# Designing a minibinder for a glycine cleavage system transcriptional repressor

The target was the glycine cleavage system transcriptional repressor of Fulvimonas soli, possibly a single domain of it.

Target sequence: MNRPPSRAGNDHQLLIHTLTPASRAPLLGLAKRIADAGCNLADARVSTIGNDASLMLLASGSWDAVAKLETALAKLGRDPELHLQHYRTGPREPSGHLLPYLVEVVAADRPGILVKIVEFFSHHDIRVEQLSSMRYQALQTGAEMFQAQITIGIPAELHLAALRDDFLELCDGLNLDAIMDPVKF

Starting binder sequence: GNREFAERHLLKAIAYLKAGKDRFASSMVYRTGRLARKTTPETMRYYFKRAEVVERVLEERARRR

This is the structural model for those sequences.
Amino acid sequence: MNRPPSRAGNDHQLLIHTLTPASRAPLLGLAKRIADAGCNLADARVSTIGNDASLMLLASGSWDAVAKLETALAKLGRDPELHLQHYRTGPREPSGHLLPYLVEVVAADRPGILVKIVEFFSHHDIRVEQLSSMRYQALQTGAEMFQAQITIGIPAELHLAALRDDFLELCDGLNLDAIMDPVKF
Amino acid sequence: GNREFAERHLLKAIAYLKAGKDRFASSMVYRTGRLARKTTPETMRYYFKRAEVVERVLEERARRR
């Protein structure tokens, strides 16, 4: 018992999520509270879907800074109009060398398109890292359309040409217009 | 069949090219070629020739950027 707990390290992390109407999204207030507690905002996802906003923020800091943030968030969470959750989490576990790819899909809207795409990646043991989608009317025809943008991580050892061919075969069968290209930084 | 799908993909490639969506145009040209290889040699050559026109425009746009 010679090593004390590492409370001085800045690798402690708190995941924070809020759900509010879009007009009440508390992005600035959360960012200020993270900074005031002595934490850094390490990662963030902010989305408006329908009439609501989802904020997912990852704060990092010392054990004490995160504890101060947890106290501030508990106070904020007493607001009944604010769905706020938080919990301590760890750094992302290394999973080998993954190369990021962007998949973009456009098709006439119909039920089940997204399920079949996600099922394809699941069967190939490819995790979807981010996904956004929307329905819209095509300007020229008025047809209801579906669009999705999906970020995936492809193992460096995976034969990309074979994966792309299988994906394009799926797209031909479903009448999807699609791309699968590396993400460029 | 494959000829019908190749025609559909090529027409979509042209539409995407006109819309300025060059990455989708390139994808549809590639898919045109994949399907054309599954047809007769005469049909394959027909679609390769037509796809080549779209590829030239895409290459021209990439150089002018």

All structures and outcomes described here were predicted by a model, and none was measured in an experiment.

## The target's acidic side chains

The first variant combined K12R, Y16D, F24W and L35E in the binder, and computed binding went down. In the starting design, K12 and Y16 on helix 1 both engaged target D177, through a salt bridge and a hydrogen bond respectively. On helix 2, F24 lay against target E104, V106 and D177 to I179, while L35 only grazed target D172. The variant could not be placed reliably on the target. New carboxylates near D177 and D172 may have been repelled, but the four mutations could not be judged separately.

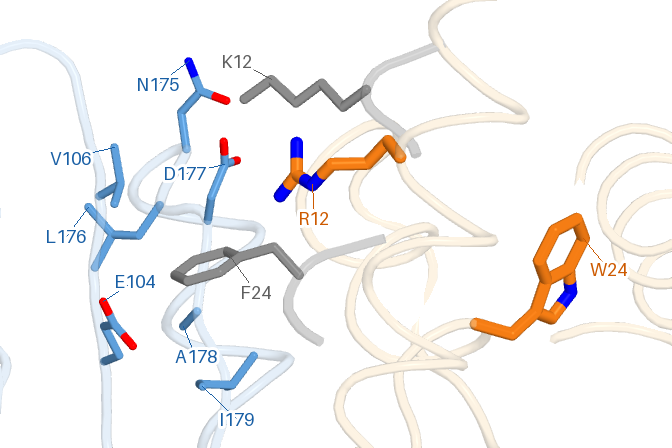
F24W and K12R, overlaid on the earlier pose near target E104, V106 and N175 to I179, with old side chains in gray, new ones in orange and target residues in blue. Here and below, any dashes link polar atoms that lie close in one sampled model; the text counts only contacts that most of the models share.

R34E, made alone in the starting design, was predicted to diminish binding. R34 on binder helix 2 had formed a salt bridge with D165 on a target helix, and with glutamate there the model found no convincing binding mode. The charge reversal presumably turned an attraction into a repulsion.

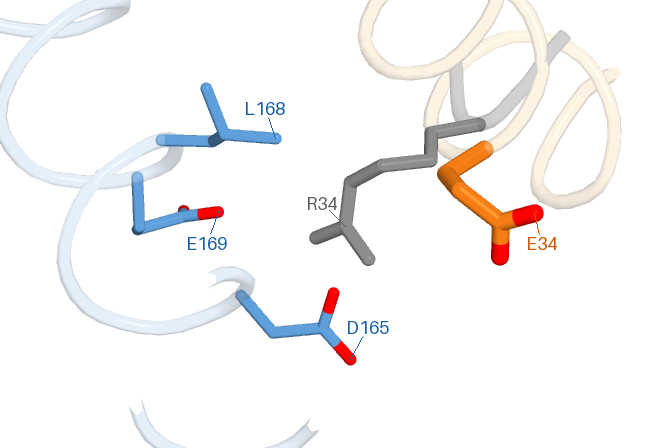
R34E, overlaid on the earlier pose beside target D165, L168 and E169.

At the same position, R34L also gave a poorer predicted binder, with an uncertain placement. Leucine carries no charge, so repulsion could not explain both results. More likely, the starting design relied on its salt bridge to D165, which neither replacement could make.

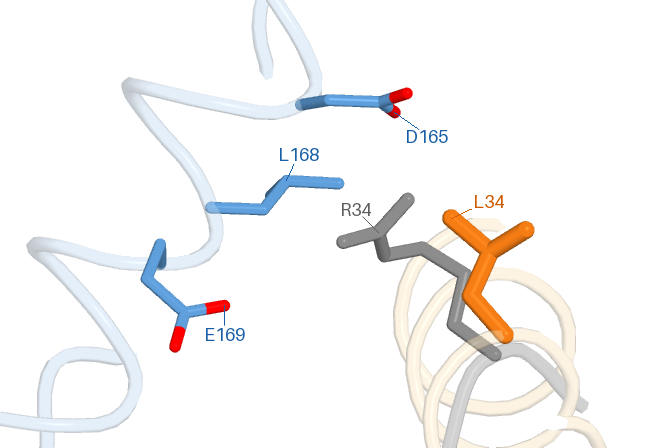
R34L, superimposed on the earlier pose with target D165, L168 and E169.

With K12D, Y30R, R31Y and R34A together, the modelled interface deteriorated. Binder Y30 and R31 had both rested against target L168, and R31 had also paired with D172 and hydrogen-bonded to the backbone of L176. No dependable pose emerged. Removing the salt bridges of K12, R31 and R34 at once was a plausible cause, particularly with a new aspartate facing target D177. The starting design remained the parent sequence.

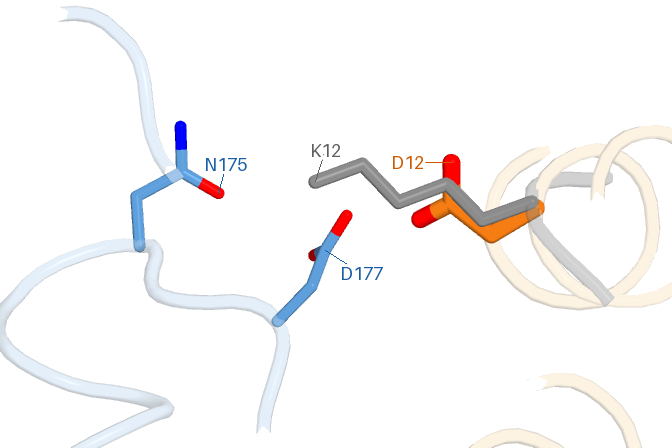
K12D, laid over the earlier pose next to target N175 and D177.

## Around target D172 and the nearby strand

The single mutation H9N, on binder helix 1, sent computed binding sharply up. Histidine had hydrogen-bonded to target D172, and asparagine kept that bond. The gains appeared in its neighbors: binder F5 now packed against D172, while R8 reached the backbone of D172 and settled against target N175. The smaller side chain may have let helix 1 sit closer without giving up a hydrogen bond donor. This variant became the parent sequence.

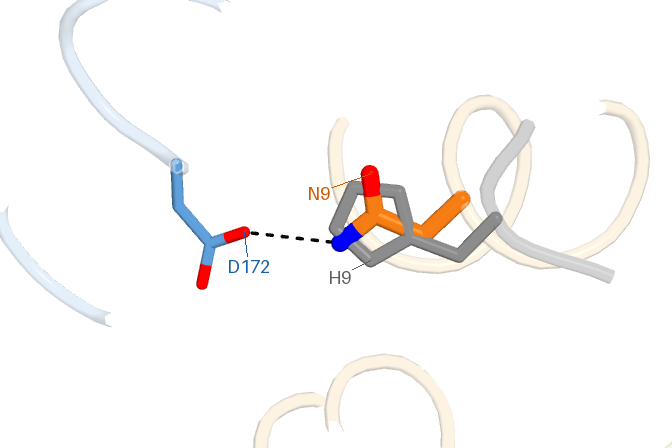
H9N beside target D172.

A variant carrying F5T, S27D, Y30R and R34H was far inferior by the score. In the new parent, binder F5 covered target D172 and G173, S27 hydrogen-bonded to the backbone of A178, and Y30 and R34 both bonded to D165. The variant's own contacts could not be established. Threonine offers much less packing surface than phenylalanine, aspartate adds negative charge near an acidic surface, and histidine is usually neutral, so several losses may have added up.

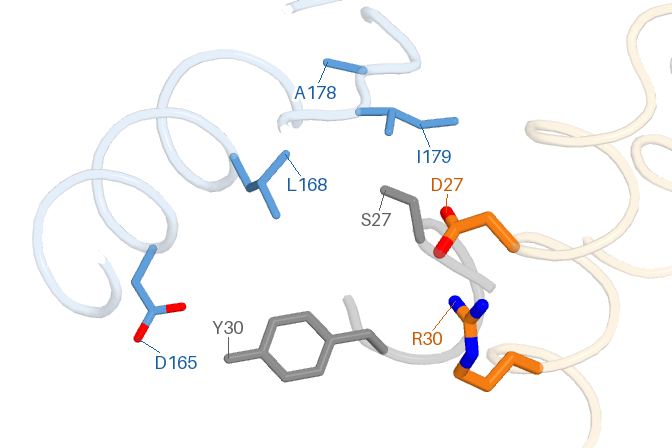
S27D and Y30R with target D165, L168, A178 and I179.

Combining K12L, F24Y, S27N and R31M made the modelled interface deteriorate severely, and left the binder's position unresolved. Leucine and methionine could not reproduce the salt bridges from binder K12 to target D177 and from R31 to D172. Nor could they supply the side-chain hydrogen bonds to target N175 and L176. Those losses offered a likely explanation, although the added hydroxyl at binder position 24 or the larger amide at 27 could have contributed.

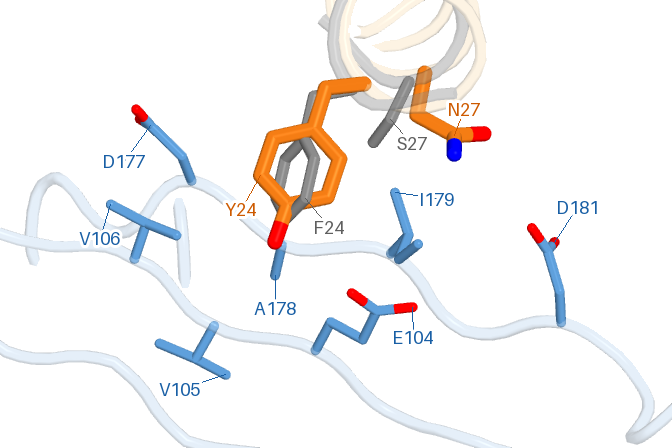
F24Y and S27N, overlaid on the earlier pose near target E104 to V106, D177 to I179 and D181.

The set F24S, M28Y, L35M and K38H was predicted to diminish binding greatly. All four sites lay on binder helix 2, where F24 spanned two target strands, M28 leaned on D177, L35 met D172 and K38 only brushed E169. The model gave no trustworthy arrangement for the variant. Serine could not cover the surface occupied by an aromatic ring, which made F24S a reasonable suspect, though it was never tested alone.

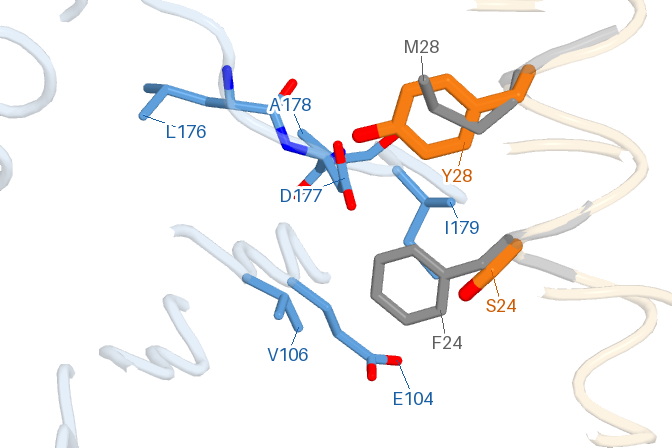
F24S and M28Y, superimposed on the earlier pose with target E104, V106 and L176 to I179.

## Tyrosines facing the target's aspartates

Y16N by itself produced a much poorer predicted binder. The tyrosine on binder helix 1 had both packed against target D177 and hydrogen-bonded to it, and without it the docking became uncertain. Asparagine can also donate a hydrogen bond, but it is shorter and has no ring. This position therefore seemed to need reach and packing surface as well as polarity. The H9N design stayed the parent sequence.

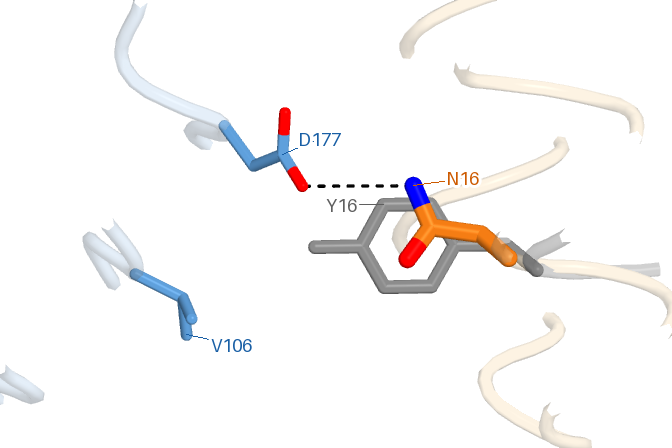
Y16N near target V106 and D177.

Y30R left computed binding essentially unchanged. The tyrosine on binder helix 2 had hydrogen-bonded to target D165 and rested on L168, whereas arginine formed a salt bridge with D181. Meanwhile, binder R31 lost its contact with target C171 and its bond to the L176 backbone, and R34 stopped packing against D165. The new ion pair apparently offset these losses and no more, and the mutation was not retained.

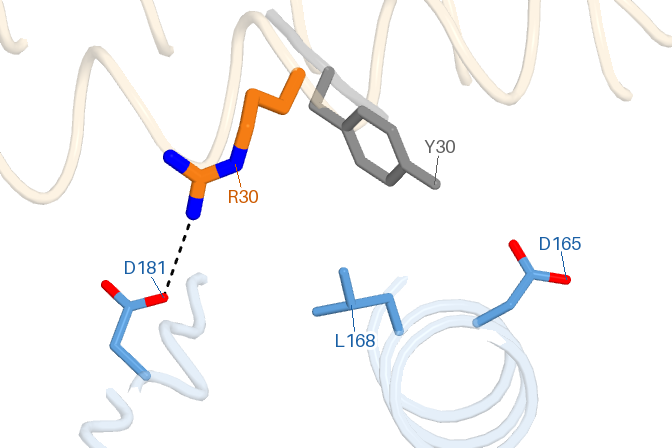
Y30R among target D165, L168 and D181.

## The binder's helices across the site

When R8A, N9Y, S27L and R31K were introduced together, computed binding went down steeply. Binder R8 and N9 had tied helix 1 to target D172 and N175, while S27 and R31 had bonded to the target backbone at A178 and L176. No credible pose was obtained. Alanine and leucine lack side-chain donors, tyrosine might have crowded position 9, and lysine keeps the charge of arginine but offers fewer hydrogen bonds. Any of these could have mattered.

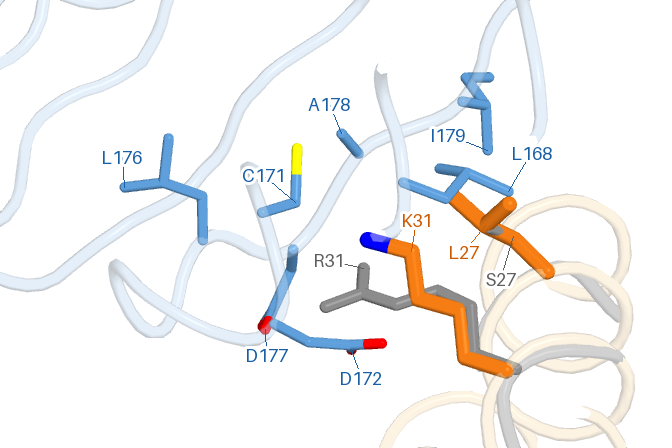
R31K and S27L, laid over the earlier pose with target L168, C171, D172 and L176 to I179.

The variant with F5L, T43I, F48E and R56E was inferior by the score. Binder F5 had lain across target D172 and G173, but leucine scarcely reached D172, and binder M28 lost its packing against target D177. A flat ring probably suited the surface exposed by a glycine better than a branched chain did. The other three sites, on helix 3, had no lasting target contact before or after, although effects on the binder's fold or overall charge could not be excluded.

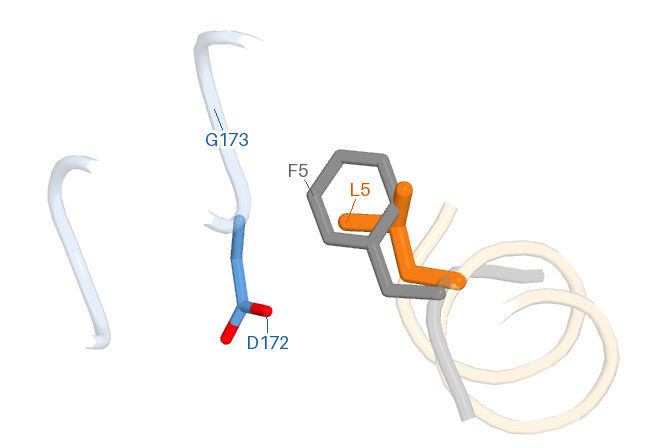
F5L beside target D172 and G173.

Y16K, F24L, S27Q and R31E together were predicted to diminish binding substantially, and the model could not settle on a pose. The variant removed the rings that had met target D177 and the surface around V106, and lengthened the small side chain beside A178. It also placed a glutamate where binder R31 had paired with target D172. Repulsion and lost packing were both plausible causes.

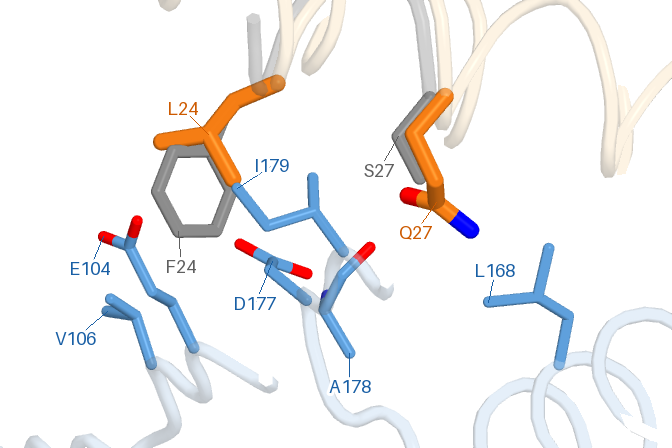
F24L and S27Q, overlaid on the earlier pose near target E104, V106, L168 and D177 to I179.

The modelled interface deteriorated markedly with R8L, R23V, F24Y and Y30F. In the parent sequence, R8 had hydrogen-bonded to target D172 and N175, and R23 had bridged E104 and D181 while lying against I179. The variant had no well-defined placement. Exchanging both arginines for hydrophobic residues probably left the target's polar groups without partners, and Y30F also removed the hydroxyl that had bonded to D165. The effect of F24Y again could not be separated, and the H9N design remained the parent.

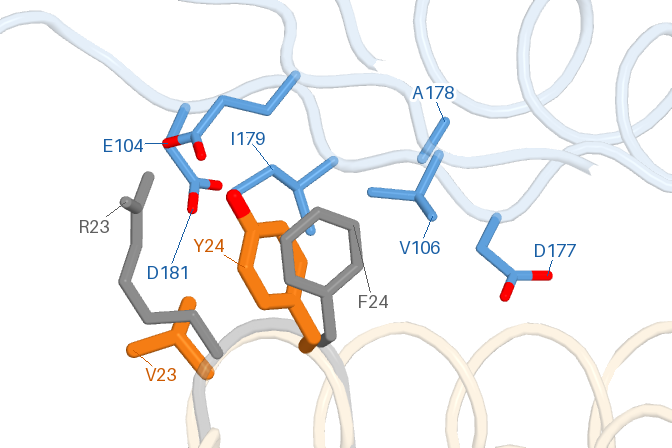
F24Y and R23V, superimposed on the earlier pose with target E104, V106, D177 to I179 and D181.

With F24W, Y30K, R34M and V53A, computed binding went up. Binder W24 covered the same target residues as phenylalanine had, including V106 and I179, and its larger ring may have fitted them more fully. K30 gave up the tyrosine's contacts, M34 only skimmed target D165, and position 53 stayed clear of the target. Binder S27 traded its bond to A178 for packing against I179, and R31 lost its contacts with C171 and L176.

In this variant, binder R31 and K38 both formed salt bridges with target D165, which may explain why R34 could now be spared. No single mutation could be credited, and F24W had also appeared in the unsuccessful first variant. All four were carried forward.

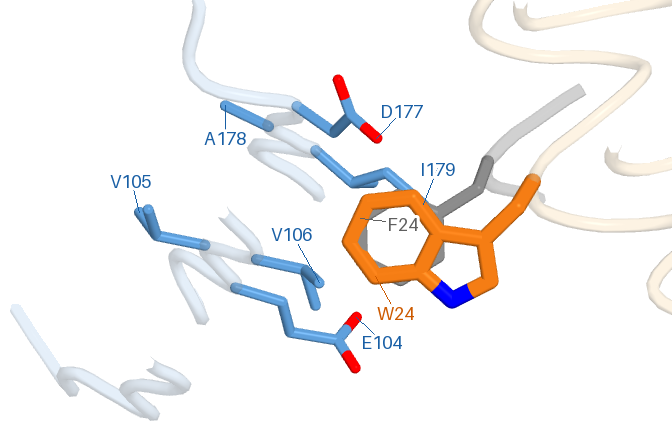
F24W against target E104 to V106 and D177 to I179.

## What the target wants from a binder

The best design combined H9N, F24W, Y30K, R34M and V53A. It was a far better predicted binder than the starting design, and its interface was modelled with confidence.

Final binder sequence: GNREFAERNLLKAIAYLKAGKDRWASSMVKRTGMLARKTTPETMRYYFKRAEAVERVLEERARRR

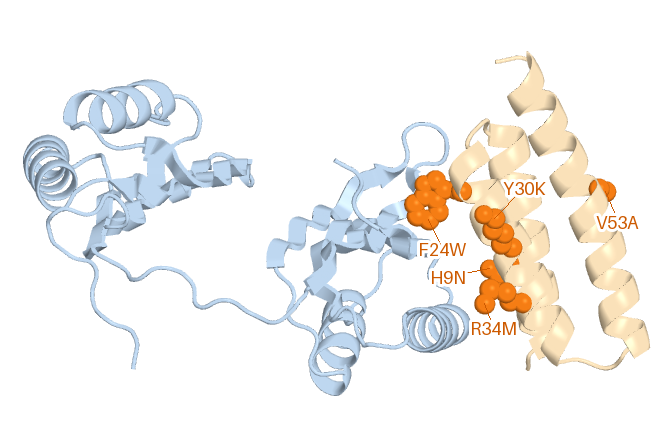
The whole final complex, with the target in pale blue, the binder in pale orange and side chains that differ from the start as orange spheres.

The predictions favored a binder that met this acidic surface with positive charges and hydrogen bond donors, arranged around a few aromatic rings. The clearest evidence came from single mutations on helix 1: a compact asparagine at binder position 9 for target D172, and the long tyrosine at 16 for D177. The best design also kept F5 over target D172 and G173, R8 at N175, and K12 and M28 at D177.

On binder helix 2, the models favored phenylalanine or tryptophan at 24 across the target's strands, a small serine at 27, and arginines at 23 for E104 and D181 and at 31 for D172. Target D165 appeared to need a positive partner, supplied either by R34 or by R31 and K38. Position 30 was more tolerant, accepting arginine alone and lysine in combination.

The predictions argued against placing acidic residues opposite the target's carboxylates, shrinking the rings at binder positions 5, 16 and 24, or removing salt bridges without a replacement. Apart from the results at positions 16 and 34, these cautions rested on variants with several mutations and were correspondingly less certain.